Side-chain changes in a minibinder against an ACT domain-containing protein

The target was an ACT domain-containing protein from a Clostridiaceae bacterium.

Target sequence: MTNKNREKFYLIEKNACPEVFRKVIKVKDGIRKKYYPSINQAVKEVGISRSAYYKYHKSVYTYQGSDLDSIDIFNIISEIDLVSPLDVLLIFDENSAKIISIQQSPVTRGMSTIQIICRNLFKSRADKIIQSLQKINGIIQVNHNAIRG

Starting binder sequence: MKEIVNSLLKRNKSSLSVIKDGDKFEFTFIIPNDDSETKFSEDYGADFSNLIDDIKEFLEEVDEILKQ

Backbone model:
Amino acid sequence: MTNKNREKFYLIEKNACPEVFRKVIKVKDGIRKKYYPSINQAVKEVGISRSAYYKYHKSVYTYQGSDLDSIDIFNIISEIDLVSPLDVLLIFDENSAKIISIQQSPVTRGMSTIQIICRNLFKSRADKIIQSLQKINGIIQVNHNAIRG
Amino acid sequence: MKEIVNSLLKRNKSSLSVIKDGDKFEFTFIIPNDDSETKFSEDYGADFSNLIDDIKEFLEEVDEILKQ
Repeated sequence: MTNKNREKFYLIEKNACPEVFRKVIKVKDGIRKKYYPSINQAVKEVGISRSAYYKYHKSVYTYQGSDLDSIDIFNIISEIDLVSPLDVLLIFDENSAKIISIQQSPVTRGMSTIQIICRNLFKSRADKIIQSLQKINGIIQVNHNAIRG
Repeated sequence: MKEIVNSLLKRNKSSLSVIKDGDKFEFTFIIPNDDSETKFSEDYGADFSNLIDDIKEFLEEVDEILKQ
């Protein structure tokens, strides 16, 4: 289930989020906190239709807690004569990655493998890191695994 | 400075390790020899904003030792 889930989610700041999705979250929170005796009353008080709530309630979530336990592992194979290992590390720094481990394997036959482990990296930032790495001449392979706890 | 750091990082069969241990980054650079290895180790404060600069400083110190 975890690694087979290919569904894409966007992370959107609350204030940039469309109003209907914010209201869906308000209904979900209100029900969980028992502010409302029923869904019918919750959607009326929050100001969305019951149909809009059910259309989106399984698709809109707050981003909390679950990503605090995440570990992202990147294995990057590069041609050492074409790629500075520092340039690879700078891409992670530019994306504010909280690096907890860097392991550069010994250079053999002009190739280097760099493993970087990051804590609590948003998927959108991981995707940007991969995209930036793939633009570098000399990057042979970028492998990425995310471990969610 | 940049050239020295890149030269060390591109050194054949050598490796760099940076591991966060509590509030410190432990830096290790290993150069293999035929039957042994030469190991350089240093601890730095775990400040992510300084990480690239700390790697550069660590490897410059390694370079100075290797030139002796």

All structures were computer models, and all effects on binding were predicted from them rather than measured.

1. The starting binder, the initial reference, was changed S to T at position 14, F to W at 25, L to A at 51 and I to M at 55. L51 had rested against target I99, while the other three only grazed the target. The candidate's predicted affinity was lower than the reference's. It could not be placed confidently on the target, so no contacts explained the loss.

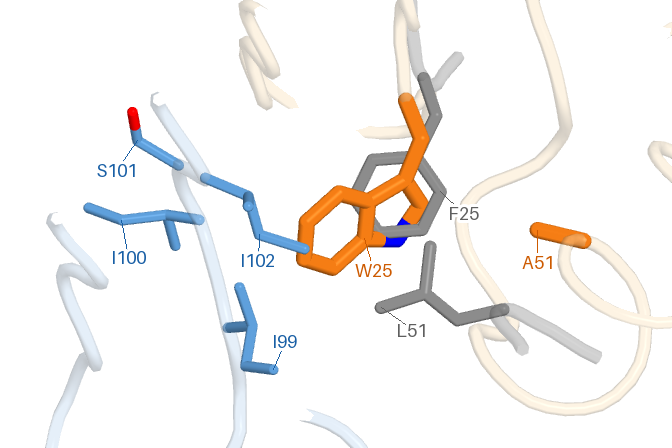
F to W at 25 and L to A at 51, laid onto the reference pose near target I99 to I102, with old side chains gray, new ones orange and target residues blue. Throughout, dashed lines are the polar contacts of just the one model drawn; the discussion ignores those that don't recur across predictions.

2. The change was L to R at position 16, in the first strand, where the backbone had paired with that of target Q104. With arginine in place, predicted binding was weaker than for the reference. No reliable pose emerged, leaving the cause uncertain, although a charged side chain may have been hard to accommodate beside the paired strands.

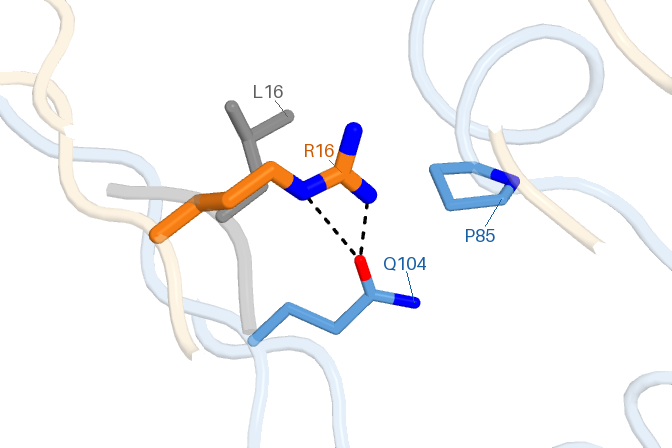
L to R at 16, near target P85 and Q104.

3. The second helix was changed F to Q at position 48 and I to R at 52. F48 had lain against target K98 and I99, and I52 against target L89 and L90. The pair yielded a binder predicted to grip the target far more firmly, and it became the reference. Q48 still touched target I99 and hydrogen-bonded to target D93 and the backbone of A97 and I99. R52 lay along target L86, L89 and L90 and formed a salt bridge with D93. In the first helix, V5, N6 and L9 lost contacts, while K2 gained others, including a salt bridge to target D87. The new side chains probably satisfied polar groups bordering the hydrophobic patch while still covering it, though neither could be credited alone.

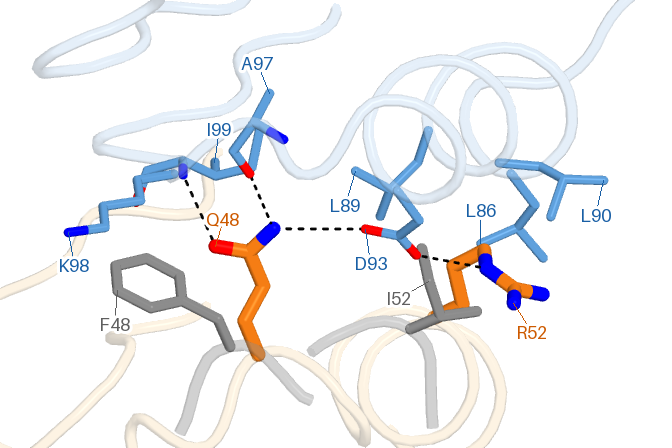
F to Q at 48 and I to R at 52, with target L86, L89, L90, D93 and A97 to I99.

4. This candidate combined L to R at position 9, K to E at 10, L to W at 16 and V to I at 18. L9 had touched target I80, P85 and Q104, K10 had formed a salt bridge with target D81, and L16 and V18 had paired with target Q104 and I102. In comparison to the reference, the candidate showed a predicted loss of affinity. Strand pairing survived and W16 added contacts, but R9 and E10 made no lasting ones, suggesting that the first helix had loosened.

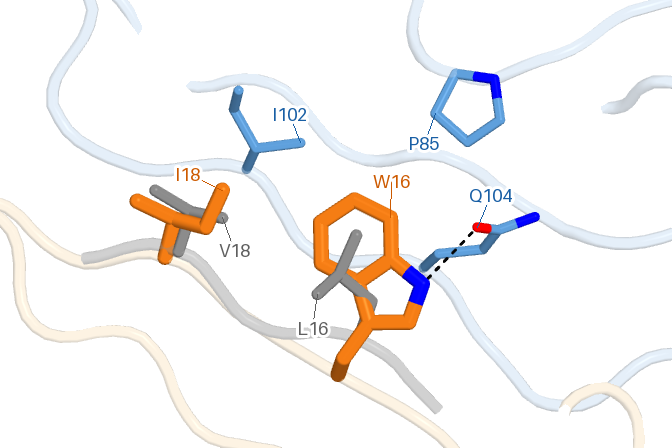
L to W at 16 and V to I at 18, with target P85, I102 and Q104.

5. The changes were S to G at position 14 and L to Q at 51. S14 had skimmed target S105 to V107, and L51 had packed against target L89 and I99. With both included, the binder was expected to underperform the reference by a wide margin. Q51 only brushed the target, and L9 lost target I80. A polar amide probably suited this hydrophobic site poorly, although glycine may also have loosened the loop.

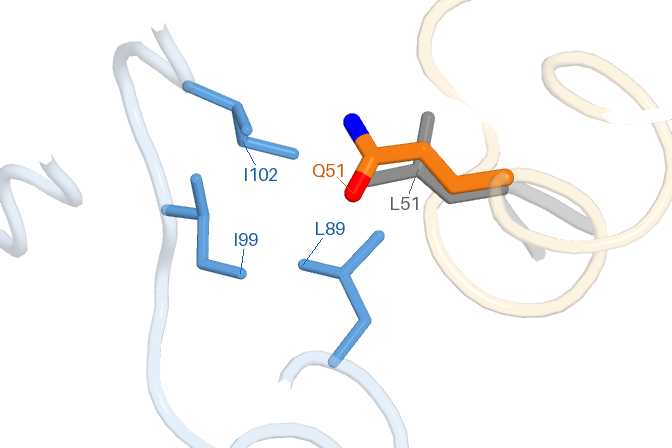
L to Q at 51, with target L89, I99 and I102.

6. The candidate carried L to Y at position 16, V to A at 18, L to V at 51 and K to Q at 56. The strand residues had paired with target Q104 and I102, L51 had met target L89 and I99, and K56 had grazed target L86. Its computed affinity was lower than the reference's. Y16 hydrogen-bonded to target Q104 and Q56 packed against target L86, but V51 switched to target I102 and Q48 lost its bond to target D93. The losses may have outweighed the gains.

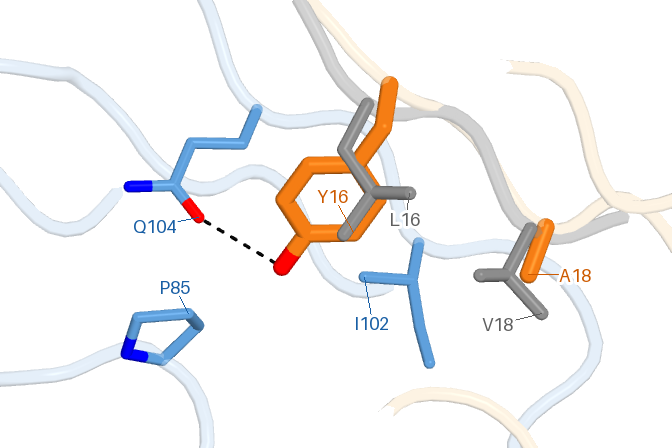
L to Y at 16 and V to A at 18, with target P85, I102 and Q104.

7. The changes were L to E at position 9 and L to M at 51. L9 had contacted target I80, P85 and Q104, and L51 target L89 and I99. With these in place, modelled binding was weaker than for the reference. E9 kept target I80 and hydrogen-bonded to Q104 but left P85, while M51 left target I99. The new bond apparently did not repay the lost hydrophobic packing.

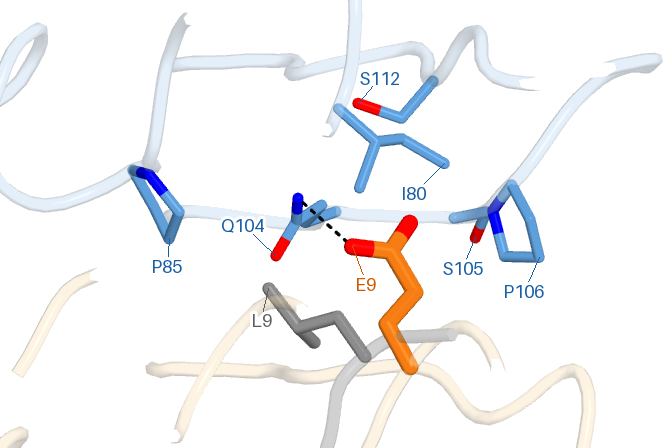
L to E at 9, with target I80, P85 and Q104.

8. This candidate paired K to R at position 20 with Q to K at 48. K20 had paired with target I100, and Q48 had hydrogen-bonded to target D93, A97 and I99. The changes yielded a binder predicted to hold the target less firmly than the reference did. R20 preserved the old contacts, whereas K48 made no stable ones, so the missing glutamine bonds were the likelier cause.

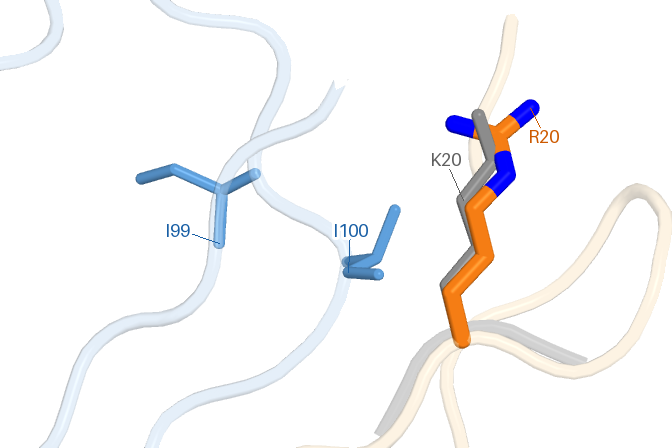
K to R at 20, with target I99 and I100.

9. The changes were K to E at position 10 and S to P at 17. K10 had engaged target I80 and D81, and S17 had lightly touched target I102 and Q103. Relative to the reference, the binder showed a large predicted loss of affinity. It adopted a different pose, with E10 disengaged and P17 against target I117. Proline may have distorted the pairing strand, and glutamate may have been repelled by target D81.

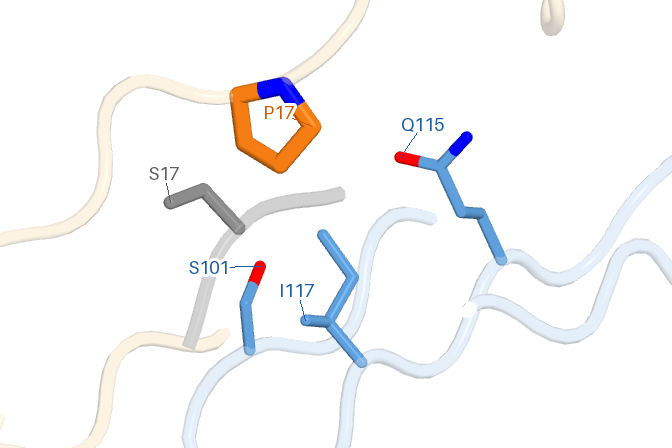
S to P at 17, with the old binder laid onto the new pose near target S101, Q115 and I117.

10. The candidate combined V to T at position 5, L to I at 9, L to Q at 16 and K to E at 20. V5 and L9 had both touched target P85, while L16 and K20 had paired with target Q104 and I100. With all four included, the binder was expected to fall far short of the reference. In a different pose, the only contact from these positions was a faint one between E20 and target R119. The more polar surface may have unseated helix and strand together.

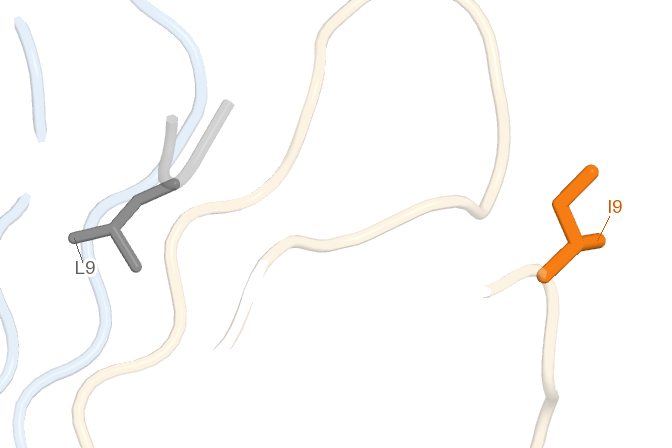
L to I at 9, with the old binder laid onto the new pose and no target residue near enough to draw.

11. The changes were L to T at position 9 and L to F at 51. L9 had covered target I80, P85 and Q104, and L51 target L89 and I99. The candidate's predicted affinity was far lower than the reference's. T9 scarcely reached the target, and although F51 added target I102, R52 lost target L86 and L90. Threonine was probably too small, and the ring may have crowded its neighbour.

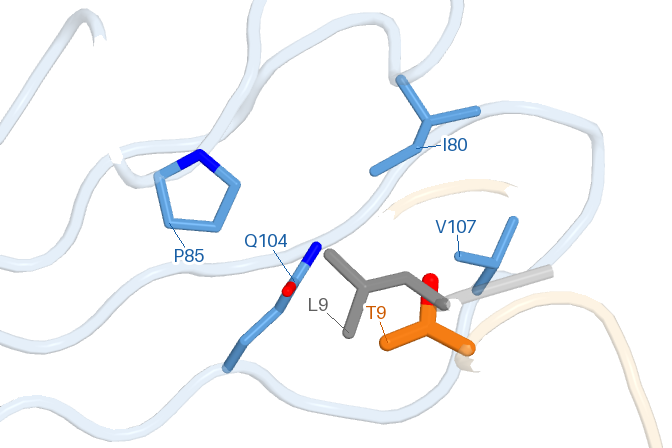
L to T at 9, with target I80, P85, Q104 and V107.

12. This candidate carried K to R at position 13 and V to L at 18. K13 had grazed target P106, and V18 had paired with and packed against target I102. With these in place, predicted binding was far weaker than for the reference. Both positions kept similar contacts and K2 lost target V83, which hardly explained so large a drop.

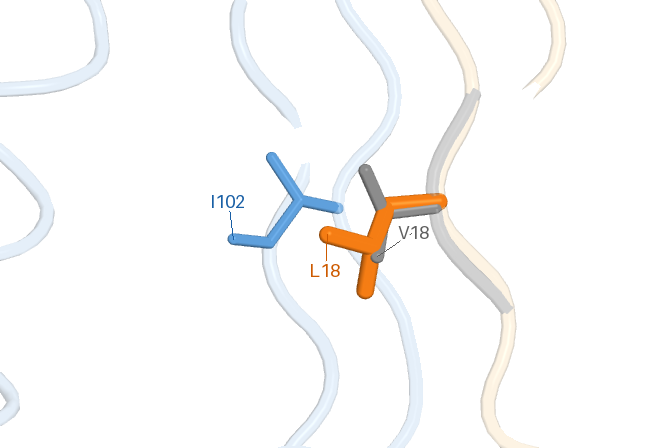
V to L at 18, with target I102.

13. The changes were L to V at position 9, Q to E at 48, L to V at 51 and I to L at 55. On the target, L9 had touched I80, P85 and Q104, Q48 had bonded to D93, A97 and I99, L51 had met L89 and I99, and I55 had met L86. The set yielded a binder predicted to grip far less firmly than the reference. The pose shifted, E48 formed a salt bridge with target R119, and both valines made only marginal contact. Valine was probably too short, and glutamate, unable to donate hydrogen bonds, unsuited to target D93.

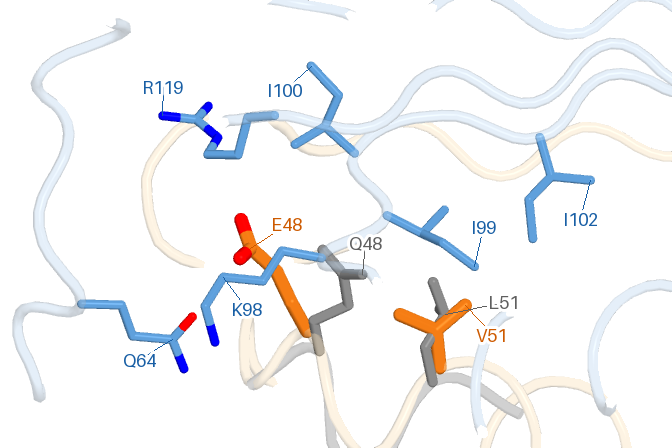
Q to E at 48 and L to V at 51, with the old binder laid onto the new pose near target K98, I99, I102 and R119.

14. The candidate combined L to F at position 9, R to K at 11, I to V at 19 and L to F at 59. L9 had touched target I80, P85 and Q104, I19 had skimmed the target strand, and R11 and L59 had made no lasting contact. In comparison to the reference, the binder showed a predicted gain in affinity and replaced it. F9 kept target I80 and Q104, while F59 took over target P85. The two rings plausibly covered this hydrophobic surface better, but no change was isolated.

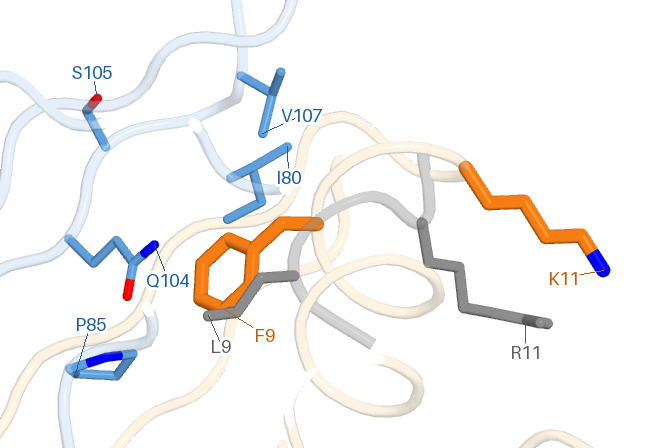
L to F at 9 and R to K at 11, with target I80, P85 and Q104.

15. The change was S to H at position 17, where serine had brushed target I102 and Q103. With histidine included, the binder was expected to track the reference closely, and the change was not kept. Despite added contacts elsewhere, H17 itself stayed marginal, suggesting that this side chain contributed little.

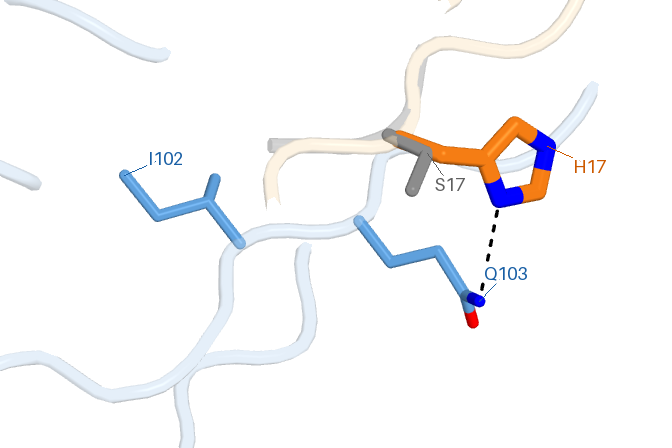
S to H at 17, with target I102 and Q103.

16. The change was V to I at position 5, where valine had only grazed target I80, S84 and P85. The candidate's predicted affinity was higher than the reference's, and it became the reference. I5 packed against target P85 and L86, and K2 and K56 gained packing while M1, K10 and F59 lost some. The extra carbon probably filled a gap over the target's hydrophobic helix.

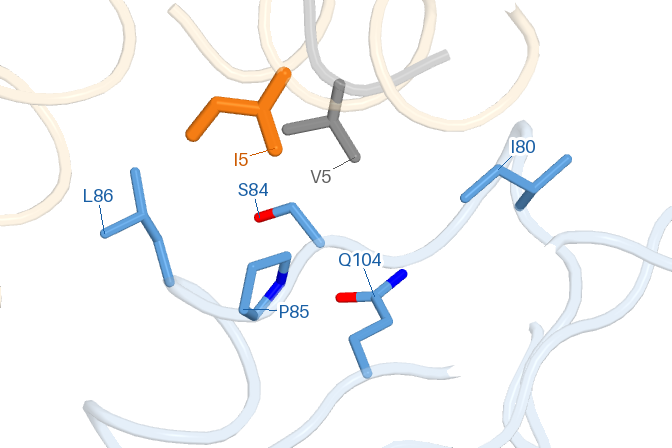
V to I at 5, with target I80, S84, P85 and L86.

17. The changes were K to N at position 13 and K to V at 24. K13 had skimmed target P106 to T108, and K24 had lacked any stable contact. With both in place, predicted binding was about the same as for the reference, which was retained. N13 stayed peripheral and V24 uninvolved, which probably explained the tolerance.

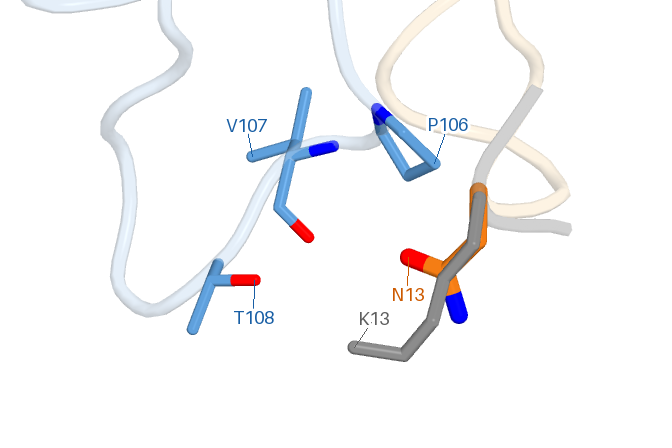
K to N at 13, with target P106, V107 and T108.

18. K to N at position 13 was made alone, replacing the lysine that had brushed target P106 to T108. It yielded a binder predicted to grip about as firmly as the reference, and was not kept. N13 settled against target P106, a contact that apparently added little.

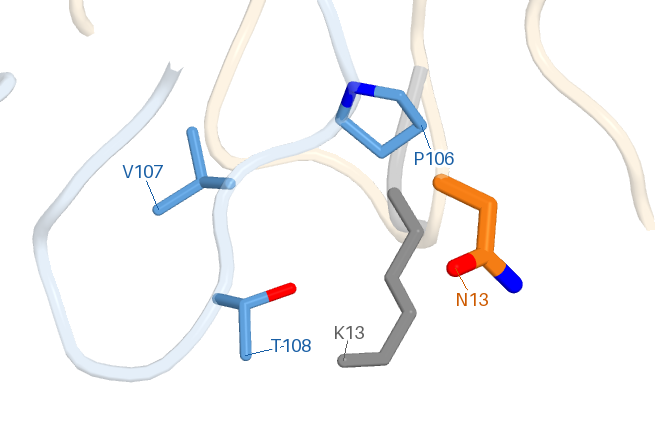
K to N at 13, beside target P106 to T108.

Candidate 16 was the best design overall, with a confidently modelled interface and far stronger predicted binding than the start. It carried V to I at position 5, L to F at 9, R to K at 11, I to V at 19, F to Q at 48, I to R at 52 and L to F at 59.

Final binder sequence: MKEIINSLFKKNKSSLSVVKDGDKFEFTFIIPNDDSETKFSEDYGADQSNLRDDIKEFFEEVDEILKQ

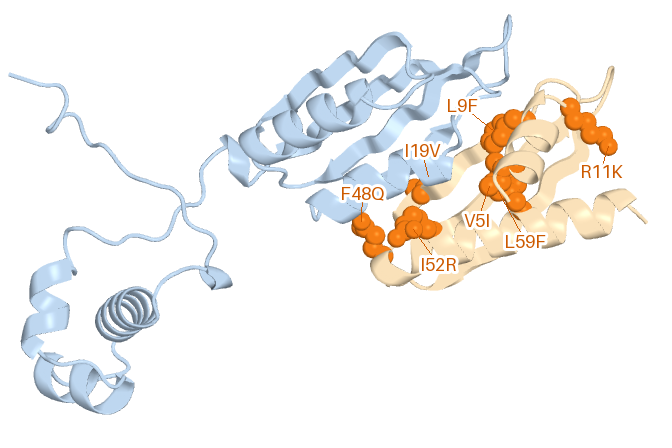
The final complex, with the target pale blue, the binder pale orange and side chains that differ from the start as orange spheres.

The predictions favored a binder that paired with the target's strand, covered the adjacent hydrophobic surface and bonded to the aspartates around it. Binder L16, V18 and K20 supplied the backbone pairing with target Q104, I102 and I100. In the first helix, the favored residues were hydrophobic I5 and F9 over target I80, P85 and L86, with K2 and K10 opposite target D87 and D81. In the second, they were the amide of Q48 and the long, positive side chain of R52, both reaching target D93, with L51 and I55 against target L89 and L86.

The predictions disfavored arginine at binder position 16. They also went against candidates with small, branched-at-the-base or charged residues at 9, glutamate at 10, proline at 17, either charge at 48, or any tested replacement of V18 or L51, although these changes always came with others. Binder positions 13, 17 and 24 accepted asparagine, histidine and valine, respectively, without predicted benefit.